A binder for this site on LuxU, a phosphorelay protein from Vibrio vulnificus, faces a mixed chemical problem: the helices present hydrophobic side chains right beside serines and glutamates, polar groups that are costly to bury without a partner.

The target sequence: MELLNQKKIASLTEEIGADNVPVLLEIFLSELESYLKVLCDATYSDKLVYLKDISHALKSSAASFGADALCHFAVEIDTRAKEGDALDETQDVVAMIDRLHQTQQAYLSWQANGF

The starting nanobody: EVQLVESGGGLVQPGGSLTLSCAASGSISGIYGEAWYRQAPGKKRELVAGIARDGSTIYMDSVKGRFTISRDNAKNSVYLQMNSLRAEDTAVYYCAAFLQDDSIKLYWGQGTLVTVSS

Predicted starting complex, target first:
Amino acid sequence: MELLNQKKIASLTEEIGADNVPVLLEIFLSELESYLKVLCDATYSDKLVYLKDISHALKSSAASFGADALCHFAVEIDTRAKEGDALDETQDVVAMIDRLHQTQQAYLSWQANGF
Amino acid sequence: EVQLVESGGGLVQPGGSLTLSCAASGSISGIYGEAWYRQAPGKKRELVAGIARDGSTIYMDSVKGRFTISRDNAKNSVYLQMNSLRAEDTAVYYCAAFLQDDSIKLYWGQGTLVTVSS
């Protein structure tokens, strides 16, 4: 599963115009940074509840932006939560942190080199 | 379909303040983010500030500390509080919304003129 889907990014460009894609991506990256700040905060309680909430939100936003690897992981977590499967703070929260970070870096690299 | 209506533009002296409003109506449940843009005469349209669904904000450097974007979900409205206004802030200000449906679409308001002049 790709970190970034180039066909979906091209589709965004056709729909909203090349000048506006960077603005939309900055808004999306701000959302990802907000999630990282909470998940990385050692004083935050209920990280598993937060993980469930953001995974539900990310299913649609990550899909729209072509963040396929992030979207696939968010769907997996959301499905496990709905089926009552246990989530693990050590494994699942850390895995989401890594995927969010990888996705941010992929977009930043794409912006620097893909224009 | 989404409609965006700006208000609050006008003439103001340098150093003054102005609050712009943008009311959204129509199929608004899919709005992912909103932004304010501006276009000065003879210039390209540029981002001023943006706000994501989760409340996260972005600002262009020249307005940081002077402008604040905010949203009132109960009123389906986005605001731009502009303080310490300067002549270079003179522009038509546009509200924009990124609507998330099957794909992302961009909707624009008609614009509101802000003139900063002594």

Numbering runs sequentially along each chain, with no antibody scheme. Every structure and effect here comes from computational prediction, not measurement. Each candidate mutates the working design, the best one so far.

We begin with Q100K/K105Y in CDR3. Gln100 hydrogen-bonds to the target's Ser60 and Ser64, while Lys105 grazes its Glu15 and Ile16. My read of the prediction is a probable loss in affinity. Lys100 keeps only the bond to Ser60, Tyr105 makes no lasting contact, and the binder's Phe98 and Leu106 both leave Ile16. Looser hydrophobic packing may be the cost.

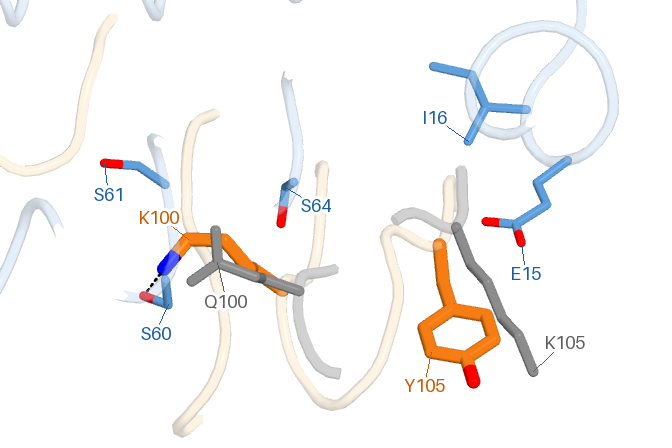
Q100K/K105Y near Glu15, Ile16, Ser60 and Ser64, with old side chains gray, new ones orange and target residues blue. Only one of the repeated predictions is pictured each time, with dashes for its possible hydrogen bonds; only those that persist from model to model count as bonds in the text.

Y32H/A52S changes a tyrosine that lies against the target's Leu24, Ile27, Phe28, Ser61 and Phe65 and hydrogen-bonds to its Glu31, plus an alanine that brushes Ile27. It would seem that the pair leaves predicted affinity far lower. No reliable complex emerges; I suspect the smaller, more polar histidine cannot fill the tyrosine's place, though Ser52 may contribute.

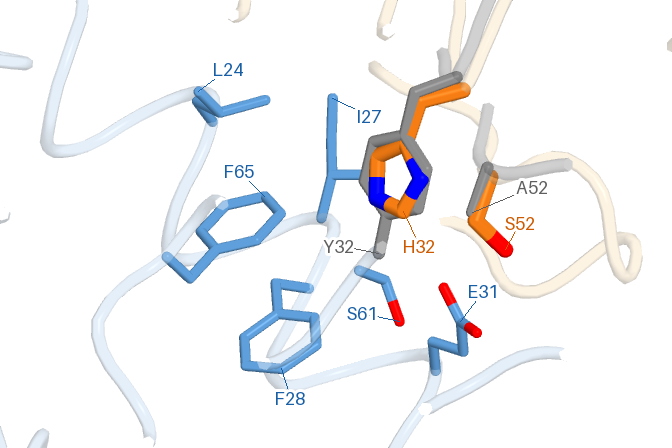
Y32H/A52S with target residues Leu24, Ile27, Phe28, Glu31 and Phe65.

In F98V/L106H, the original phenylalanine covers the target's Ile16, Val23, Leu24 and Ile27, and the leucine meets its Ile16 and Asn20. The computed binding outlook is strongly negative. The nanobody cannot be placed with confidence, plausibly because both mutations take hydrophobic surface away from the same patch.

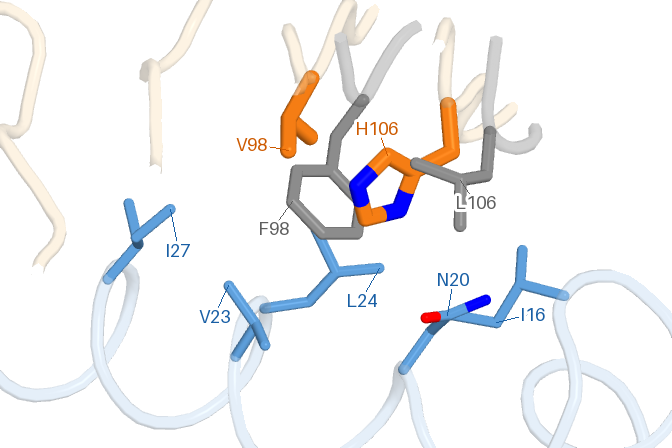
F98V/L106H with target residues Ile16, Asn20, Val23, Leu24 and Ile27.

D54E/I58M/I104N/K105R spans two loops. Asp54 hydrogen-bonds to LuxU's Ser34, Ile58 rests on its Glu26, Ile104 sits among its Leu12, Leu24, Ser64 and Phe65, and Lys105 is peripheral. The prediction: a much worse binder. There is no dependable geometry to inspect, but a polar asparagine in Ile104's largely greasy surroundings is my first suspect.

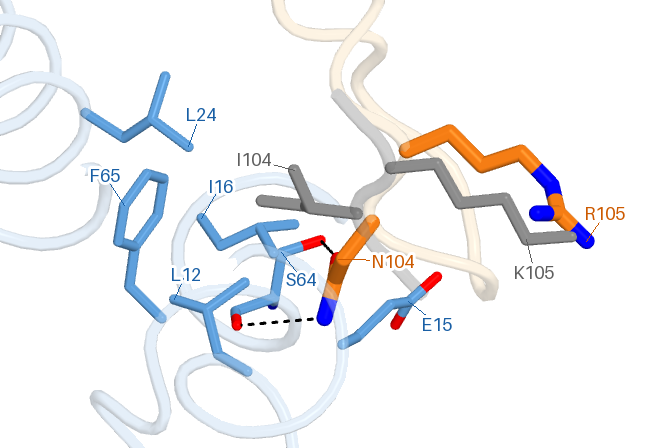
I104N/K105R with target residues Leu12, Glu15, Leu24 and Phe65.

S56Q/T57N/S103K/I104H replaces that same isoleucine, along with Ser56, which touches the target's Ser30, and Thr57 and Ser103, which skim its Ser30 and Glu15 respectively. I read this as a large expected loss in affinity. The binding mode is again uncertain. Losing Ile104 could explain it, though the mutations cannot be separated.

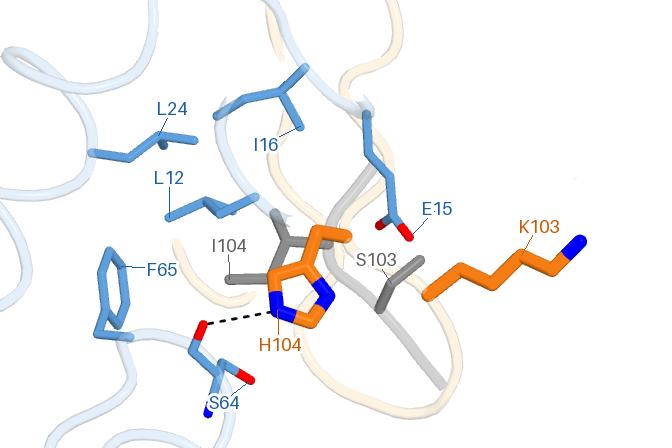
S103K/I104H with target residues Leu12, Glu15, Ile16 and Phe65.

D54T/Q100L exchanges two hydrogen-bonding residues: Asp54, paired with the target's Ser34, and Gln100, paired with its Ser60 and Ser64. Modelled affinity appears to end up far higher, and this becomes the working design. Thr54 fits against LuxU's Glu31, Ser34 and Tyr35, and Leu100 against its Ser61. The binder's unchanged Arg53 now forms a salt bridge with Glu31 and hydrogen-bonds to the target's Ser61 and Ala57 backbone. Removing a negative charge near Glu31 may help, as may the leucine, by letting that arginine settle in.

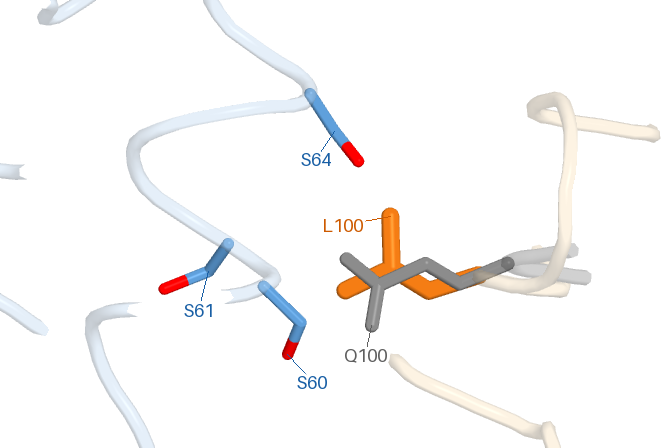
Q100L with target residues Ser60, Ser61 and Ser64.

R53K/F98M alters that arginine and the phenylalanine covering the target's Ile16, Val23, Leu24 and Ile27. The predicted outlook for binding is sharply negative. Lys53 only grazes LuxU's Tyr35, and Met98 misses Ile16. Lysine probably cannot reproduce the guanidinium group's hydrogen bonds, nor methionine the ring's broad face.

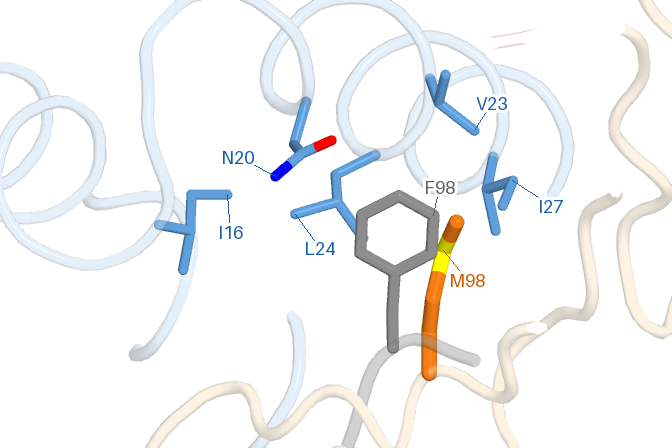
F98M with target residues Ile16, Val23, Leu24 and Ile27.

Next is T54N/S56A/L100M/S103T. On the target, Thr54 touches Glu31, Ser34 and Tyr35, Ser56 touches Ser30, Leu100 touches Ser61, and Ser103 just reaches Glu15. The result: essentially no change in predicted binding, so none is kept. Asn54 hydrogen-bonds to Ser34 and Met100 spreads to LuxU's Ser60, Ser64 and Phe65, but the binder's Arg53 loses its salt bridge. Gains and losses may cancel.

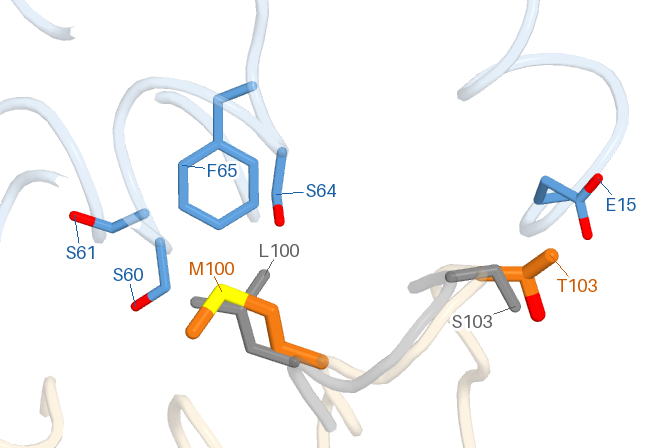
L100M/S103T with target residues Glu15, Ser60, Ser61, Ser64 and Phe65.

E34M/T54N pairs the same threonine mutation with one at the binder's Glu34, which scarcely reaches the target's Ile27. My read is probably no real difference in computed affinity, and the working design stands. Met34 stays marginal, while Asn54 gains the bond to LuxU's Ser34 and gives up its Tyr35, apparently an even trade.

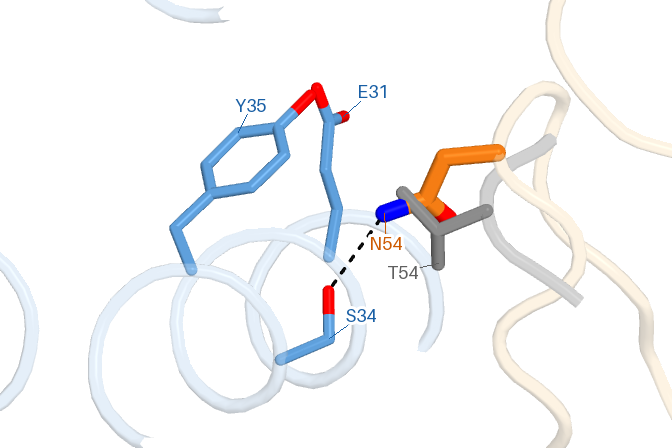
T54N with target residues Glu31, Ser34 and Tyr35.

L99V/L100M changes adjacent leucines, the first without a stable target contact and the second on LuxU's Ser61. It would seem to leave predicted affinity slightly higher, and both mutations carry forward. Val99 remains off the interface, while Met100 lies along the target's Ser60, Ser61 and Ser64. The longer, flexible chain may follow that helix better, although an indirect effect of valine is possible.

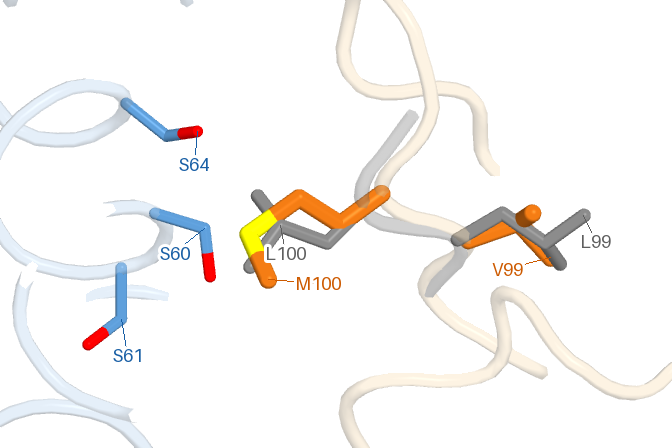
L99V/L100M with target residues Ser60, Ser61 and Ser64.

R53Y/F98L/M100Q/I104W replaces the arginine paired with the target's Glu31, the methionine on its serines, and the two hydrophobic residues sharing its Leu24. The modelled binding outlook is very unfavorable. Without a trustworthy complex, I can only infer that losing the salt bridge while reshaping the hydrophobic contacts disrupts the fit.

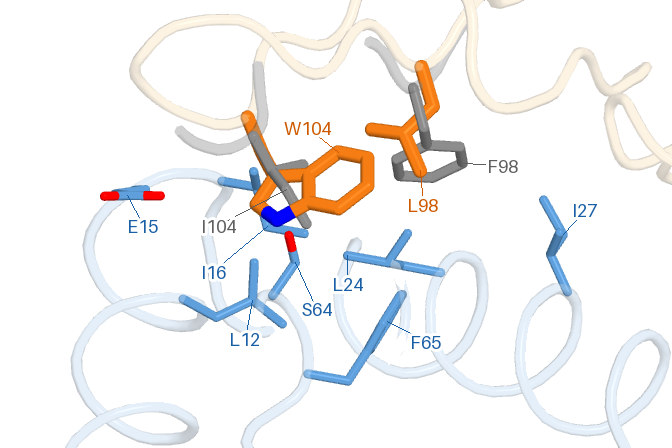
F98L/I104W with target residues Leu12, Ile16, Leu24, Ile27 and Phe65.

With T54H/I104H, the outgoing threonine by now hydrogen-bonds to LuxU's Ser34, and the isoleucine contacts its Leu12, Leu24, Ser64 and Phe65. The prediction: a worse binder. His54 drops the Ser34 bond. His104 hydrogen-bonds to the target's Glu15 and Ser64 but leaves Leu24 and Phe65, suggesting that new polar bonds here do not repay lost hydrophobic burial.

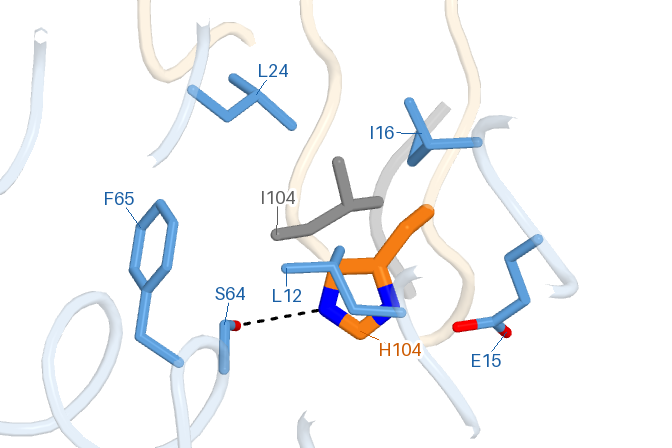
I104H with target residues Leu12, Glu15, Leu24, Ser64 and Phe65.

I28V/G33A/T54N/S56A involves CDR1 and CDR2. Ile28 has no persistent contact, Gly33 skims the target's Ile27, Thr54 and Ser56 both hydrogen-bond to its Ser34, and Ser56 also meets its Ser30. I read a slight gain in predicted affinity, and all four join the working design. Ala33 rests on Ile27, Asn54 keeps the Ser34 bond, and Ala56 stays on Ser30, which now bonds to the binder's Thr57 backbone. The mutations at 54 and 56 appeared earlier in a neutral candidate, so the added methyl at 33 is an attractive, unproven explanation.

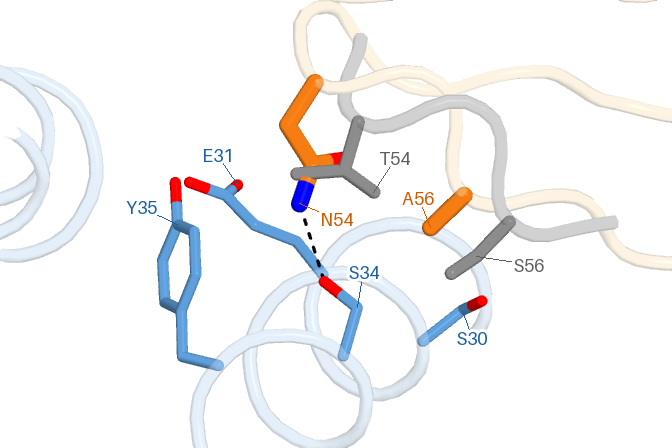
T54N/S56A with target residues Ser30, Glu31, Ser34 and Tyr35.

Before I58F/M100L, Ile58 lies on the target's Glu26 and Ile27, and Met100 on its Ser60 and Ser61. The pair seems to leave computed affinity lower. Leu100 keeps the same partners, but Phe58 trades Glu26 for LuxU's Val23, and the binder's Tyr32 loses packing against the target's Leu24, Phe28 and Glu31. The bulkier ring may shift the whole nanobody.

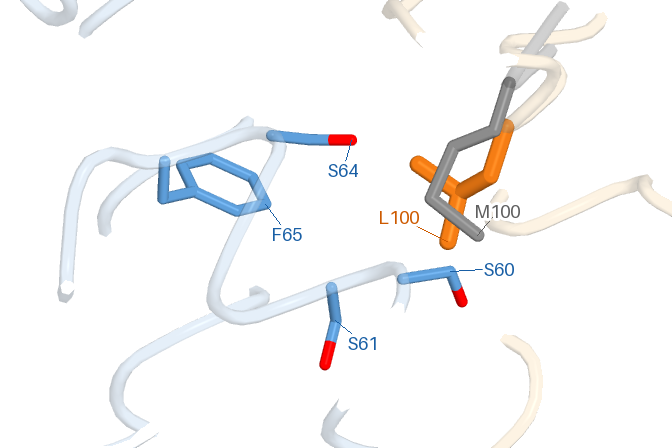
M100L with target residues Ser60, Ser61, Ser64 and Phe65.

I58N/F98W mutates that isoleucine again, together with the phenylalanine spanning LuxU's Ile16, Val23, Leu24 and Ile27. The expected binding outlook is heavily negative. Asn58 hardly engages the target, and Trp98, despite its size, misses Ile16. Shape probably matters at 98 as well as aromaticity, though the lost packing at 58 may share the blame.

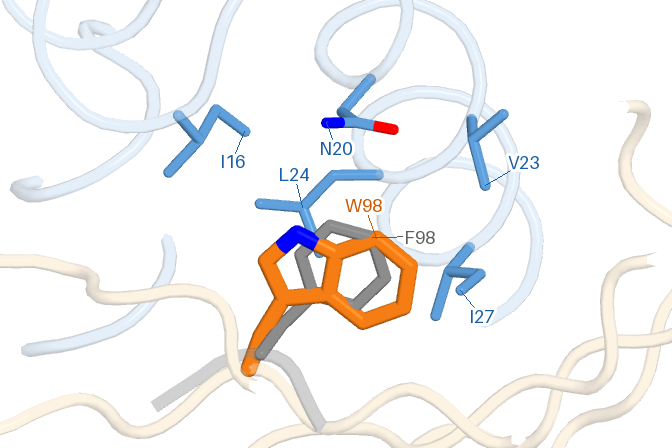
F98W with target residues Ile16, Val23, Leu24 and Ile27.

N54T/S103T changes the asparagine bonded to the target's Ser34 and the serine now against its Glu15. The prediction: a slightly worse binder. Thr103 still touches Glu15, but Thr54 lacks the Ser34 bond, and backbone bonds from the binder's Thr57 and Ile104 disappear. Threonine made that Ser34 bond earlier, so any preference for asparagine likely depends on context.

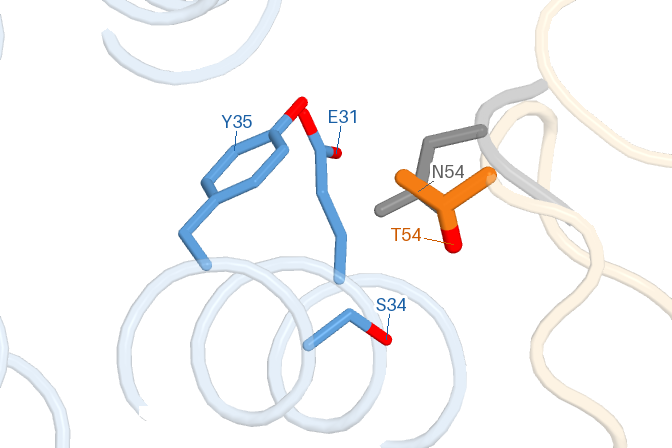
N54T with target residues Glu31, Ser34 and Tyr35.

G30S/A33G alters the binder's Gly30, which has no regular contact, and Ala33, which sits on the target's Ile27. My read is a probable loss in modelled affinity. Neither new residue holds a contact, and the binder's Ile104 slips off LuxU's Leu24. This fits a useful methyl at 33, although replacing Gly30 could also disturb the loop.

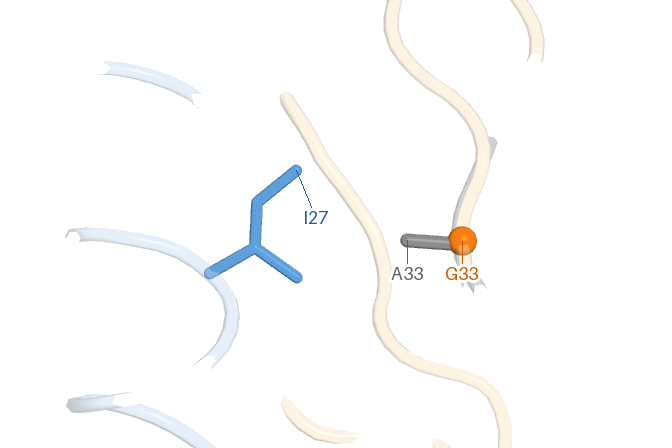
A33G with target residue Ile27.

The best design overall therefore carries I28V/G33A/D54N/S56A/L99V/Q100M. It is predicted to bind far better than the starting nanobody, with a confidently modelled interface.

Its sequence: EVQLVESGGGLVQPGGSLTLSCAASGSVSGIYAEAWYRQAPGKKRELVAGIARNGATIYMDSVKGRFTISRDNAKNSVYLQMNSLRAEDTAVYYCAAFVMDDSIKLYWGQGTLVTVSS

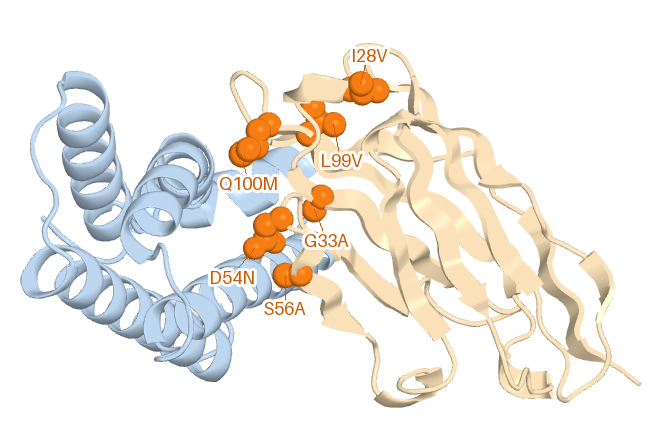
The final complex, with LuxU pale blue, the nanobody pale orange and side chains that differ from the start as orange spheres.

The predictions favor a closely fitted hydrophobic center. The binder's Tyr32, Phe98 and Ile104 converge on the target's Leu24 and between them cover its Leu12, Ile16, Val23, Ile27, Phe28 and Phe65, with the tyrosine also hydrogen-bonding to its Glu31. A small alanine at binder position 33 and an isoleucine at 58 complete the packing around Ile27.

On the polar side, they favor arginine at 53 to pair with LuxU's Glu31, a compact neutral residue such as asparagine or threonine at 54 beside its Ser34, and a nonpolar chain at 100 along its Ser60 and Ser61, with methionine perhaps a little ahead of leucine.

They argue against polar residues at 104, resizing Phe98, replacing Tyr32 or Arg53, lysine at 100, and aromatic or polar replacements for Ile58. Each of those warnings comes from mutations made in combination, so they are firmest at 98 and 104, where several different candidates point the same way.